# Reading an antibody interface with UvrC, replacement by replacement

Our target is annotated as UvrABC system protein C (UvrC, excinuclease ABC subunit C) from Pseudomonadota, and may be just one domain of it. The site is a patch of strands and neighbouring loops that mixes hydrophobic, polar and charged side chains.

Target sequence: MKNSHYINGLLFRTKLFVLSILLTTSNSFSAETNLKINILNLDKPGVLYLSVCQDKESFERTVKETEEKNCIRASQEMSPQNSQTTMKLPFGEHAISLFVDFNGNKKIDKNFLGIPKEPYGFSNNVIGKMSAPKFDQAKFKILGPTSQNIKLRIGIPKQD

Starting antibody Fv: VH: QVQLQQSGAELVKPGASVKLSCKASGYIFNLPNLQWVKQRPGQGLEWIGEISPSLDKENYNQKFKGKATLTVDTSSSTAYMQLSSLTSEDSAVYYCANLRSVDDYWGQGTTLTVSS VL: DVVMTQTPLSLPVSLGDQASISCRSSQSVDDNSWGDEFHWYLQKPGQSPKLLIYKISKANSGVPDRFSGSGSGTDFTLKISRVEAEDLGVYFCSQGNPFTRTFGGGTKLEIK

Folding the sequences together gives this model.
């Protein structure tokens, strides 16, 4: 008549062991490092607006729509003499989209064909032909201190 | 899932300082900005400011510059707000939040009472 | 500095009534992800605020169809076609971008 007591004791011990393993594994997620972003060919002062996304859905939603979920959004005043920004990011995959606002309206304006009127750029300097580049083209992996040199473009980009 | 767990209620005297905490879980702490919001009884919500852990940058509502100081400890995924030179007008519920254009997450709030 | 003015401050209703809440901003809203965005929040009794309507007219996940948002420029309206008990609480309008926020003073929806 004591089999239920032993069974309960054993299950209690195994639950504690599993909980301990889960606690120890969760402590490994805090690795982070610096990303340096250099904006190339900025020829006058403006405000940089940038988005750094962690997955395909977030990146492609950000570049196609004005909605975001898992992207960092930031702004910084820029000039030809001060066209760099640094941010701390976790290890893993990232994709950058950005534009520079020269007219102070705090938004990326598009013509009637959906093409940005302001200078814009993406990580890896990728270009979409008739649309924004996909996440797989713009993504890069952070495993340590990393730089991205992003060239500003205006209008429909020519095929490289 | 995202959780923002705030520190417990505080009862403090005028002129003191207090440091409120907001512990985050269920997301990568460095990615979204974290905002702080004040709500006095019978009044609306006031945005205090935000902190970006990834940019090491704070933005404050001008009304709260010199009153509030926002910091983070990325190793513990915890945000802090220090309120200085407390007066009775600082008595309120204070929220930490992730405010996004298509989603939001809020802490449960911390009640601060400033009384002589 | 943006000022958001809500009217009325208190809106007593009977269940099943239509309710309408107005919000006026001191600055025009440009509804895009990098410009100022306009939202509605609901704070039920004893709860934190929760996003209800984003970008003027878009319902957040799980928001019933009886809620609708409209407006442009400086004038915005939240309508509830048939008020239910779960709709009671304080409604806040909000204007901002990823870097700054402003909230209205609130409208308390309550039973007559």
């Amino acid at each position: 008549m004591k089999n239920s007591h032993y069974i309960n004791g054993l299950l209690f011990r195994t639950k504690l062991f599993v909980l301990s393993i889960l606690l120890t594994t969760s402590n490994s997620f805090s690795a982070e490092t610096n990303l340096k972003i250099n904006i190339l060919n900025l020829d006058k002062p403006g405000v940089l607006y940038l988005s750094v996304c962690q997955d395909k859905e977030s990146f492609e939603r950000t570049v196609k729509e004005t909605e975001e979920k898992n992207c960092i959004r930031a702004s910084q005043e820029m000039s030809p003499q001060n066209s760099q920004t640094t941010m701390k990011l976790p290890f893993g995959e990232h994709a950058i989209s950005l534009f520079v606002d020269f007219n102070g309206n705090k938004k990326i304006d598009k013509n009637f064909l959906g093409i940005p009127k302001e200078p814009y750029g993406f990580s890896n300097n990728v270009i979409g032909k008739m649309s924004a580049p996909k996440f797989d083209q713009a993504k890069f992996k952070i495993l340590g201190p990393t730089s991205q040199n992003i060239k500003l473009r205006i209008g429909i980009p020519k095929q490289d | 899932q995202v959780q923002l767990q705030q520190s417990g209620a505080e009862l403090v005297k005028p002129g003191a300082s207090v440091k409120l905490s907001c512990k985050a879980s269920g997301y990568i702490f460095n990615l979204p900005n974290l905002q702080w919001v004040k709500q006095r009884p019978g009044q609306g919500l006031e945005w205090i400011g935000e902190i970006s852990p990834s940019l090491d940058k704070e933005n404050y509502n001008q009304k709260f510059k010199g009153k509030a100081t926002l910091t983070v400890d990325t190793s513990s995924s915890t945000a802090y707000m220090q309120l200085s030179s407390l007066t009775s007008e600082d008595s309120a519920v204070y929220y930490c939040a992730n405010l996004r254009s298509v989603d939001d997450y809020w802490g449960q709030g911390t009640t601060l009472t400033v009384s002589s | 500095d943006v000022v958001m003015t809500q009217t009325p401050l208190s809106l007593p209703v009977s269940l099943g009534d239509q309710a309408s809440i107005s919000c006026r901003s001191s600055q025009s809203v440009d509804d895009n992800s990098w410009g100022d965005e306009f939202h509605w929040y609901l704070q039920k009794p004893g709860q934190s605020p929760k996003l209800l309507i984003y970008k003027i007219s878009k319902a957040n996940s799980g928001v019933p169809d009886r809620f609708s948002g409209s407006g442009s420029g400086t004038d915005f309206t939240l309508k509830i076609s048939r008020v239910e008990a779960e709709d009671l609480g304080v409604y806040f309008c909000s204007q901002g971008n990823p870097f700054t926020r402003t909230f209205g003073g609130g409208t308390k929806l309550e039973i007559k």

H: and L: mark the binder's heavy and light chains; unprefixed residues belong to the target. Numbering is sequential along each chain. Each mutant is made from, and compared with, the best design so far, called the parent sequence. Every structure and outcome here is computed, and none is measured.

## L:p.Trp34Phe

In CDR-L1, L:Trp34 lies against Tyr49, Leu50, Ser51, Arg73 and Phe99. In which direction does phenylalanine push predicted binding?

Result: Sharply downward. The mutant has no reliable pose, so we cannot read its contacts. A smaller ring probably cannot cover the surface that tryptophan spans.

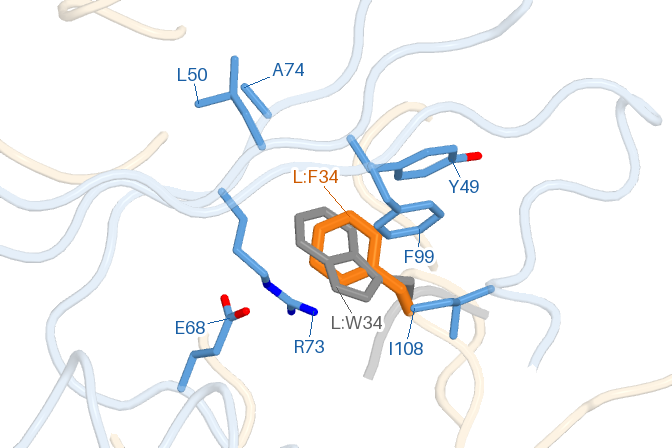
L:p.Trp34Phe near Tyr49, Leu50, Arg73 and Phe99, with the old side chain gray, the new one orange and target residues blue. Here and below, any dashes link polar atoms that lie close in one sampled model; only those that persist from model to model count as bonds in the text.

## H:p.Leu31Gly

H:Leu31, in CDR-H1, touches Gln54, Ile72 and Pro90. Is the glycine mutant predicted to bind more tightly than the parent sequence?

Result: No; predicted binding is far weaker. No trustworthy pose emerges. Glycine removes the hydrophobic side chain and may also loosen the loop.

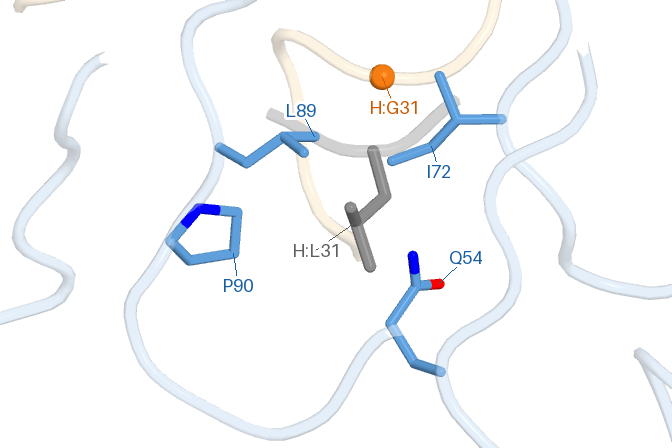
H:p.Leu31Gly beside Gln54, Ile72 and Pro90.

## H:p.Asn30Leu

Next door, H:Asn30 hydrogen-bonds to Glu32. What is leucine likely to do to predicted binding?

Result: Likely enhance it greatly, and this mutant becomes the parent sequence. Leucine nestles against Glu32, Lys88 and Leu89. H:Ser54 gains contact with Ile72 and a hydrogen bond to the Lys88 backbone, while H:Ile28 leaves Pro90. Even charged residues have nonpolar stems, and covering these along with Leu89 apparently outweighs the lost hydrogen bond.

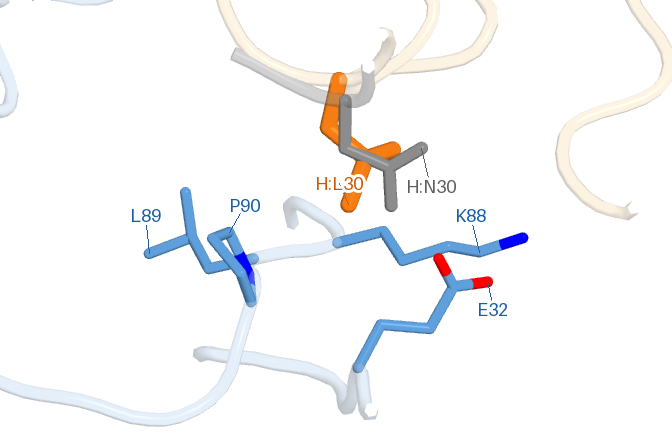
H:p.Asn30Leu among Glu32, Lys88, Leu89 and Pro90.

## L:p.Trp34Val

In this parent sequence, L:Trp34 meets Tyr49, Leu50, Ser51, Arg73, Phe99 and Ile108. Which way does valine move predicted binding?

Result: Downward. Valine reaches only Thr66 and Phe99. Being hydrophobic seems insufficient without tryptophan's breadth, though size does not explain why phenylalanine's earlier loss is larger.

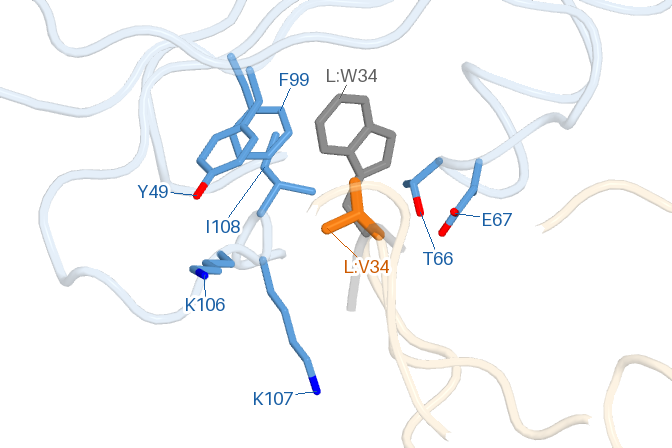
L:p.Trp34Val with Tyr49, Thr66, Phe99 and Ile108.

## L:p.Gly35Ser

The adjacent L:Gly35 has no consistent target contact. Does the serine mutant bind more tightly in the model?

Result: No, predicted binding is essentially unchanged, so glycine stays. Serine grazes Lys106, the L:Ser33 backbone hydrogen-bonds to Arg73, and L:Lys58 forms a salt bridge with Glu65. Extra contacts need not bring a net gain.

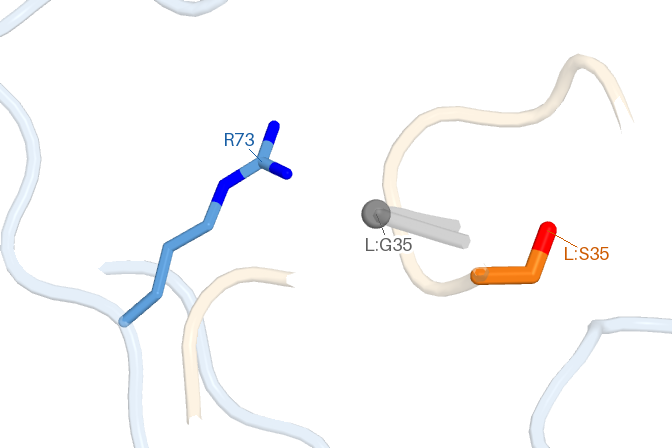
L:p.Gly35Ser near Arg73.

## H:p.Leu30His

H:Leu30 rests against Glu32, Lys88 and Leu89. What is histidine expected to do to binding?

Result: Likely diminish it greatly. Histidine keeps only Glu32, and H:Ser54 loses Ile72. A flat, polar ring appears poorly suited to the surface leucine covers.

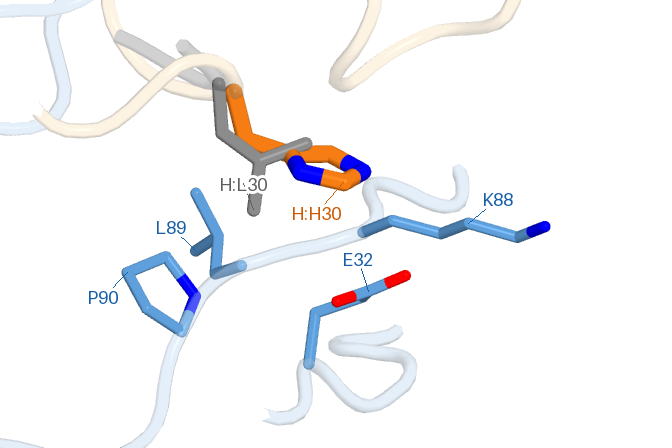
H:p.Leu30His with Glu32, Lys88 and Leu89.

## H:p.Ser101Tyr

In CDR-H3, H:Ser101 just brushes Glu68. In which direction does tyrosine push predicted binding?

Result: Nowhere; it stays about put, and serine remains. Tyrosine leans on Glu67, H:Ile28 regains Pro90, and the L:Ser33 backbone bonds to Arg73. An aromatic ring may gain little against this acidic loop.

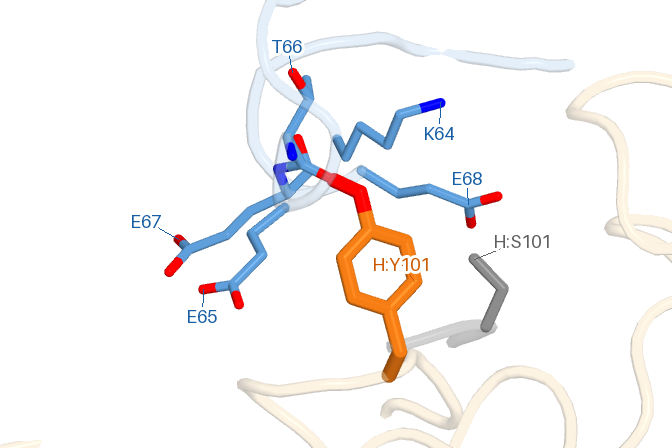
H:p.Ser101Tyr beside Glu65, Thr66, Glu67 and Glu68.

## H:p.Lys57Glu

H:Lys57, in CDR-H2, now only skims Ser75. Is the glutamate mutant predicted to bind more tightly than the parent sequence?

Result: No; predicted binding is weaker. Glutamate grazes Gln76, and H:Ile28 regains Pro90. These contacts do not explain the decline; the reversed charge may matter at longer range.

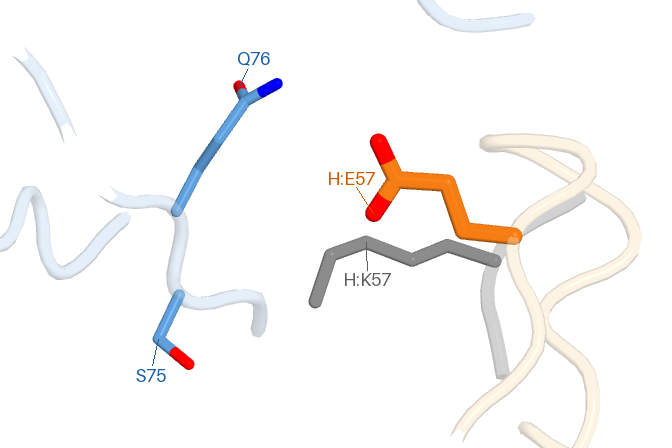
H:p.Lys57Glu near Ser75 and Gln76.

## L:p.Glu37Lys

L:Glu37, in CDR-L1, makes no lasting contact with the target. What is lysine likely to do to predicted binding?

Result: Likely enhance it, and this mutant becomes the parent sequence. Lysine makes no lasting contact either, but the pose moves. H:Ile28 meets Pro90, H:Lys57 hydrogen-bonds to the Ser75 backbone, and the L:Ser33 backbone bonds to Arg73. L:Asp30 loses Lys107, salt bridge included. The effect seems indirect, perhaps through less repulsion from the acidic loop carrying Glu67 and Glu68.

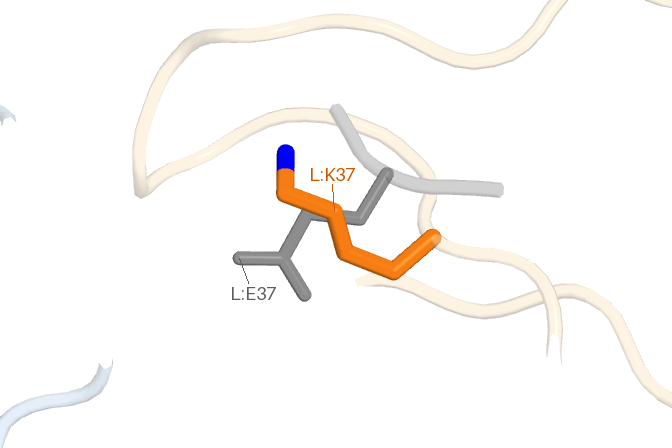
L:p.Glu37Lys, with no target residue near enough to draw.

## L:p.Trp34Val with L:Lys37 present

L:Trp34 now touches Tyr49, Leu50, Arg73, Phe99 and Lys106. Which way does valine push predicted binding in this setting?

Result: Downward. The binder repositions, and valine meets only Ile108. Hydrogen bonds from framework H:Thr74 to Glu32 and from L:Ser33 to Arg73 disappear. Losses on both chains suggest that tryptophan helps seat the whole Fv.

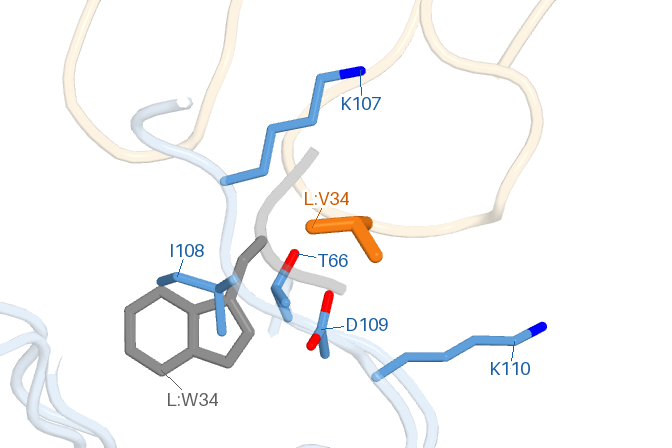
L:p.Trp34Val near Thr66, Lys107 and Ile108, with the old binder overlaid on the new pose.

## H:p.Ser54Ala

H:Ser54, in CDR-H2, touches Ile72 and hydrogen-bonds to the Lys88 backbone through both its own backbone and its hydroxyl. Does the alanine mutant bind more tightly in the model?

Result: No, predicted binding is essentially unchanged, so serine stays. Alanine preserves the Ile72 contact and the backbone pairing, while L:Trp34 loses Lys106. The hydroxyl looks dispensable.

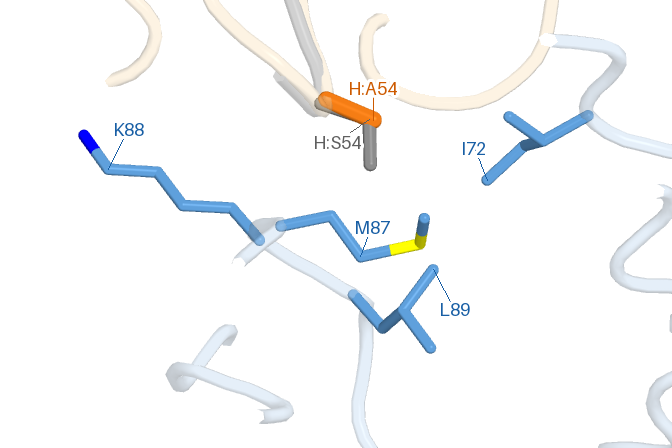
H:p.Ser54Ala beside Ile72, Met87 and Lys88.

## L:p.Phe99Tyr

In CDR-L3, L:Phe99 sits against Tyr49, Arg73, Ala74 and Ser75. What is tyrosine expected to do to binding?

Result: Likely diminish it. The pose changes and the ring loses Ser75. H:Asn33 gains a hydrogen bond to the Arg73 backbone, but H:Lys57 loses its bond to Ser75, and L:Trp34 leaves Arg73 and Lys106. The added hydroxyl may not fit without displacing the binder.

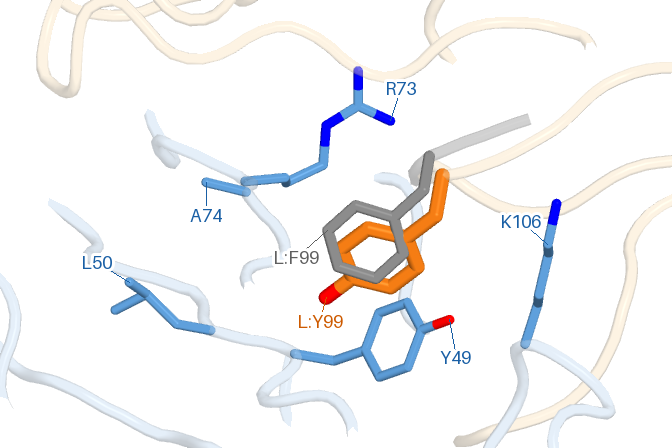
L:p.Phe99Tyr with Tyr49, Arg73 and Ala74, the old binder overlaid on the new pose.

## H:p.Leu31Phe

H:Leu31 still contacts Gln54, Ile72 and Pro90. In which direction does phenylalanine push predicted binding?

Result: Downward. The ring keeps those partners and adds Asn70, yet the pose moves, and L:Trp34 trades Lys106 for Ser51. Taken with glycine, this suggests a space best filled by a medium-sized side chain.

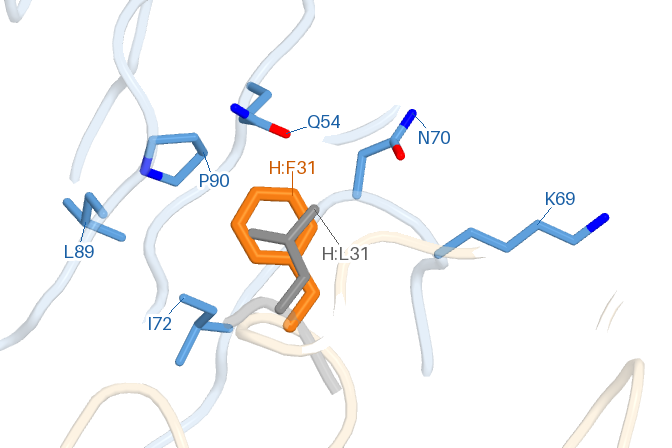
H:p.Leu31Phe among Gln54, Asn70, Ile72 and Pro90.

## H:p.Ser101Ala

H:Ser101 has only its faint contact with Glu68. Is the alanine mutant predicted to bind more tightly than the parent sequence?

Result: No, predicted binding is about the same, and serine is kept. Alanine has no stable contact, and L:Trp34 swaps Lys106 for Ser51. With larger and smaller residues both neutral, this position seems peripheral.

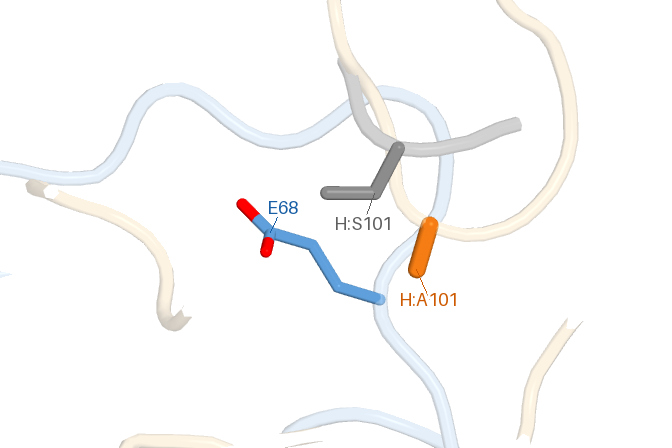
H:p.Ser101Ala near Glu68.

## H:p.Leu30Val

H:Leu30 now spans Glu32, Lys88, Leu89 and Pro90. What is valine likely to do to predicted binding?

Result: Likely diminish it greatly. The binder shifts, and valine retains only Pro90. H:Ile28 loses Pro90, and H:Leu31 loses both Ile72 and Pro90. Valine is hydrophobic but probably too short, and its neighbours appear to suffer with it.

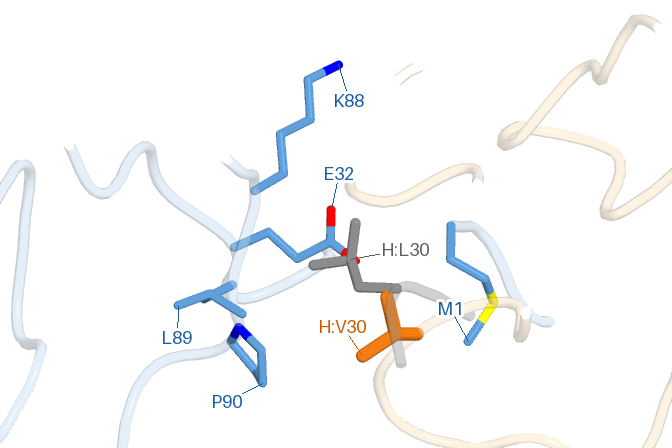
H:p.Leu30Val with Glu32, Lys88, Leu89 and Pro90.

## H:p.Leu30Ala

Take the same H:Leu30, against Glu32, Lys88, Leu89 and Pro90. Which way does alanine move predicted binding?

Result: Steeply downward. Alanine touches only Pro90. H:Phe29 picks up Gln54, but H:Ile28 and H:Leu31 lose the same contacts as with valine. Together with asparagine and histidine, these mutants suggest a need for both reach and nonpolar character.

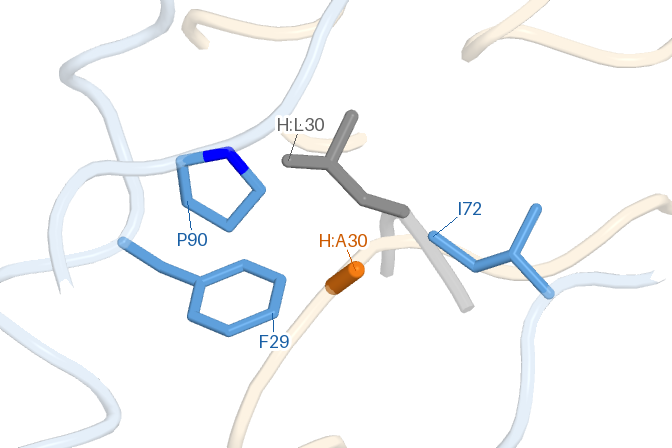
H:p.Leu30Ala near Phe29, Ile72 and Pro90, with the old binder overlaid on the new pose.

## H:p.Val102Ile

H:Val102, in CDR-H3, lightly brushes Glu68. Does the isoleucine mutant bind more tightly in the model?

Result: No, predicted binding is essentially unchanged, so valine stays. Isoleucine brushes Glu68 just as lightly, and L:Trp34 loses Lys106. The extra carbon seems to find little to bury.

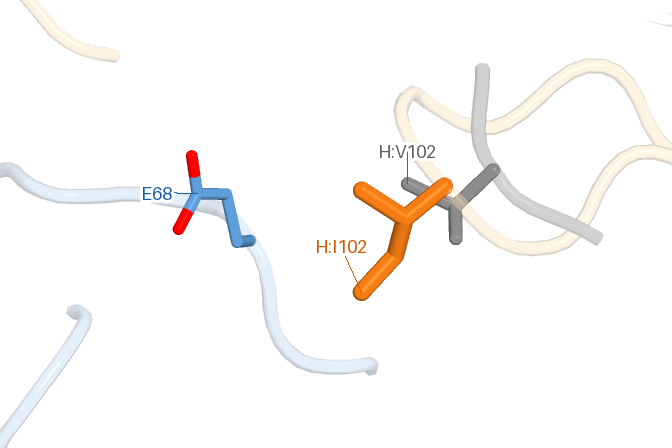
H:p.Val102Ile near Glu68.

## What this target wants

The best design carries H:p.Asn30Leu and L:p.Glu37Lys. It has a confidently modelled interface and is predicted to bind far better than the starting Fv.

Final sequence: VH: QVQLQQSGAELVKPGASVKLSCKASGYIFLLPNLQWVKQRPGQGLEWIGEISPSLDKENYNQKFKGKATLTVDTSSSTAYMQLSSLTSEDSAVYYCANLRSVDDYWGQGTTLTVSS VL: DVVMTQTPLSLPVSLGDQASISCRSSQSVDDNSWGDKFHWYLQKPGQSPKLLIYKISKANSGVPDRFSGSGSGTDFTLKISRVEAEDLGVYFCSQGNPFTRTFGGGTKLEIK

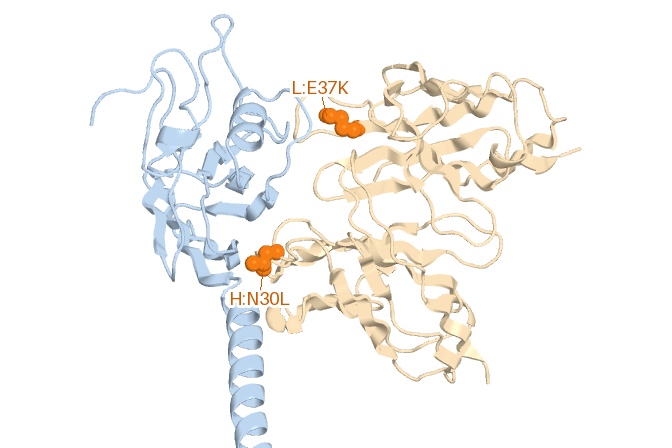
The final complex, with the target pale blue, the binder pale orange and the changed side chains as orange spheres.

The predictions favor two well-fitted hydrophobic anchors. On the heavy chain, H:Leu30 covers Glu32, Lys88, Leu89 and Pro90, while H:Leu31 meets Gln54, Ile72 and Pro90. On the light chain, the broad ring of L:Trp34 spans Tyr49, Leu50, Arg73 and Phe99, with L:Phe99 alongside against Tyr49 and the stretch from Arg73 to Ser75.

Around these anchors, they favor lysine over glutamate at H:57 and L:37. L:Lys55 and L:Lys58 form salt bridges with the acidic loop, though neither is tested by replacement. Serine or alanine suits H:54, where the backbone pairs with Lys88, and L:35, H:101 and H:102 tolerate the changes tried without benefit.

The predictions argue against short or polar side chains at H:30, glycine or phenylalanine at H:31, anything tried that is smaller than tryptophan at L:34, and an added hydroxyl at L:99.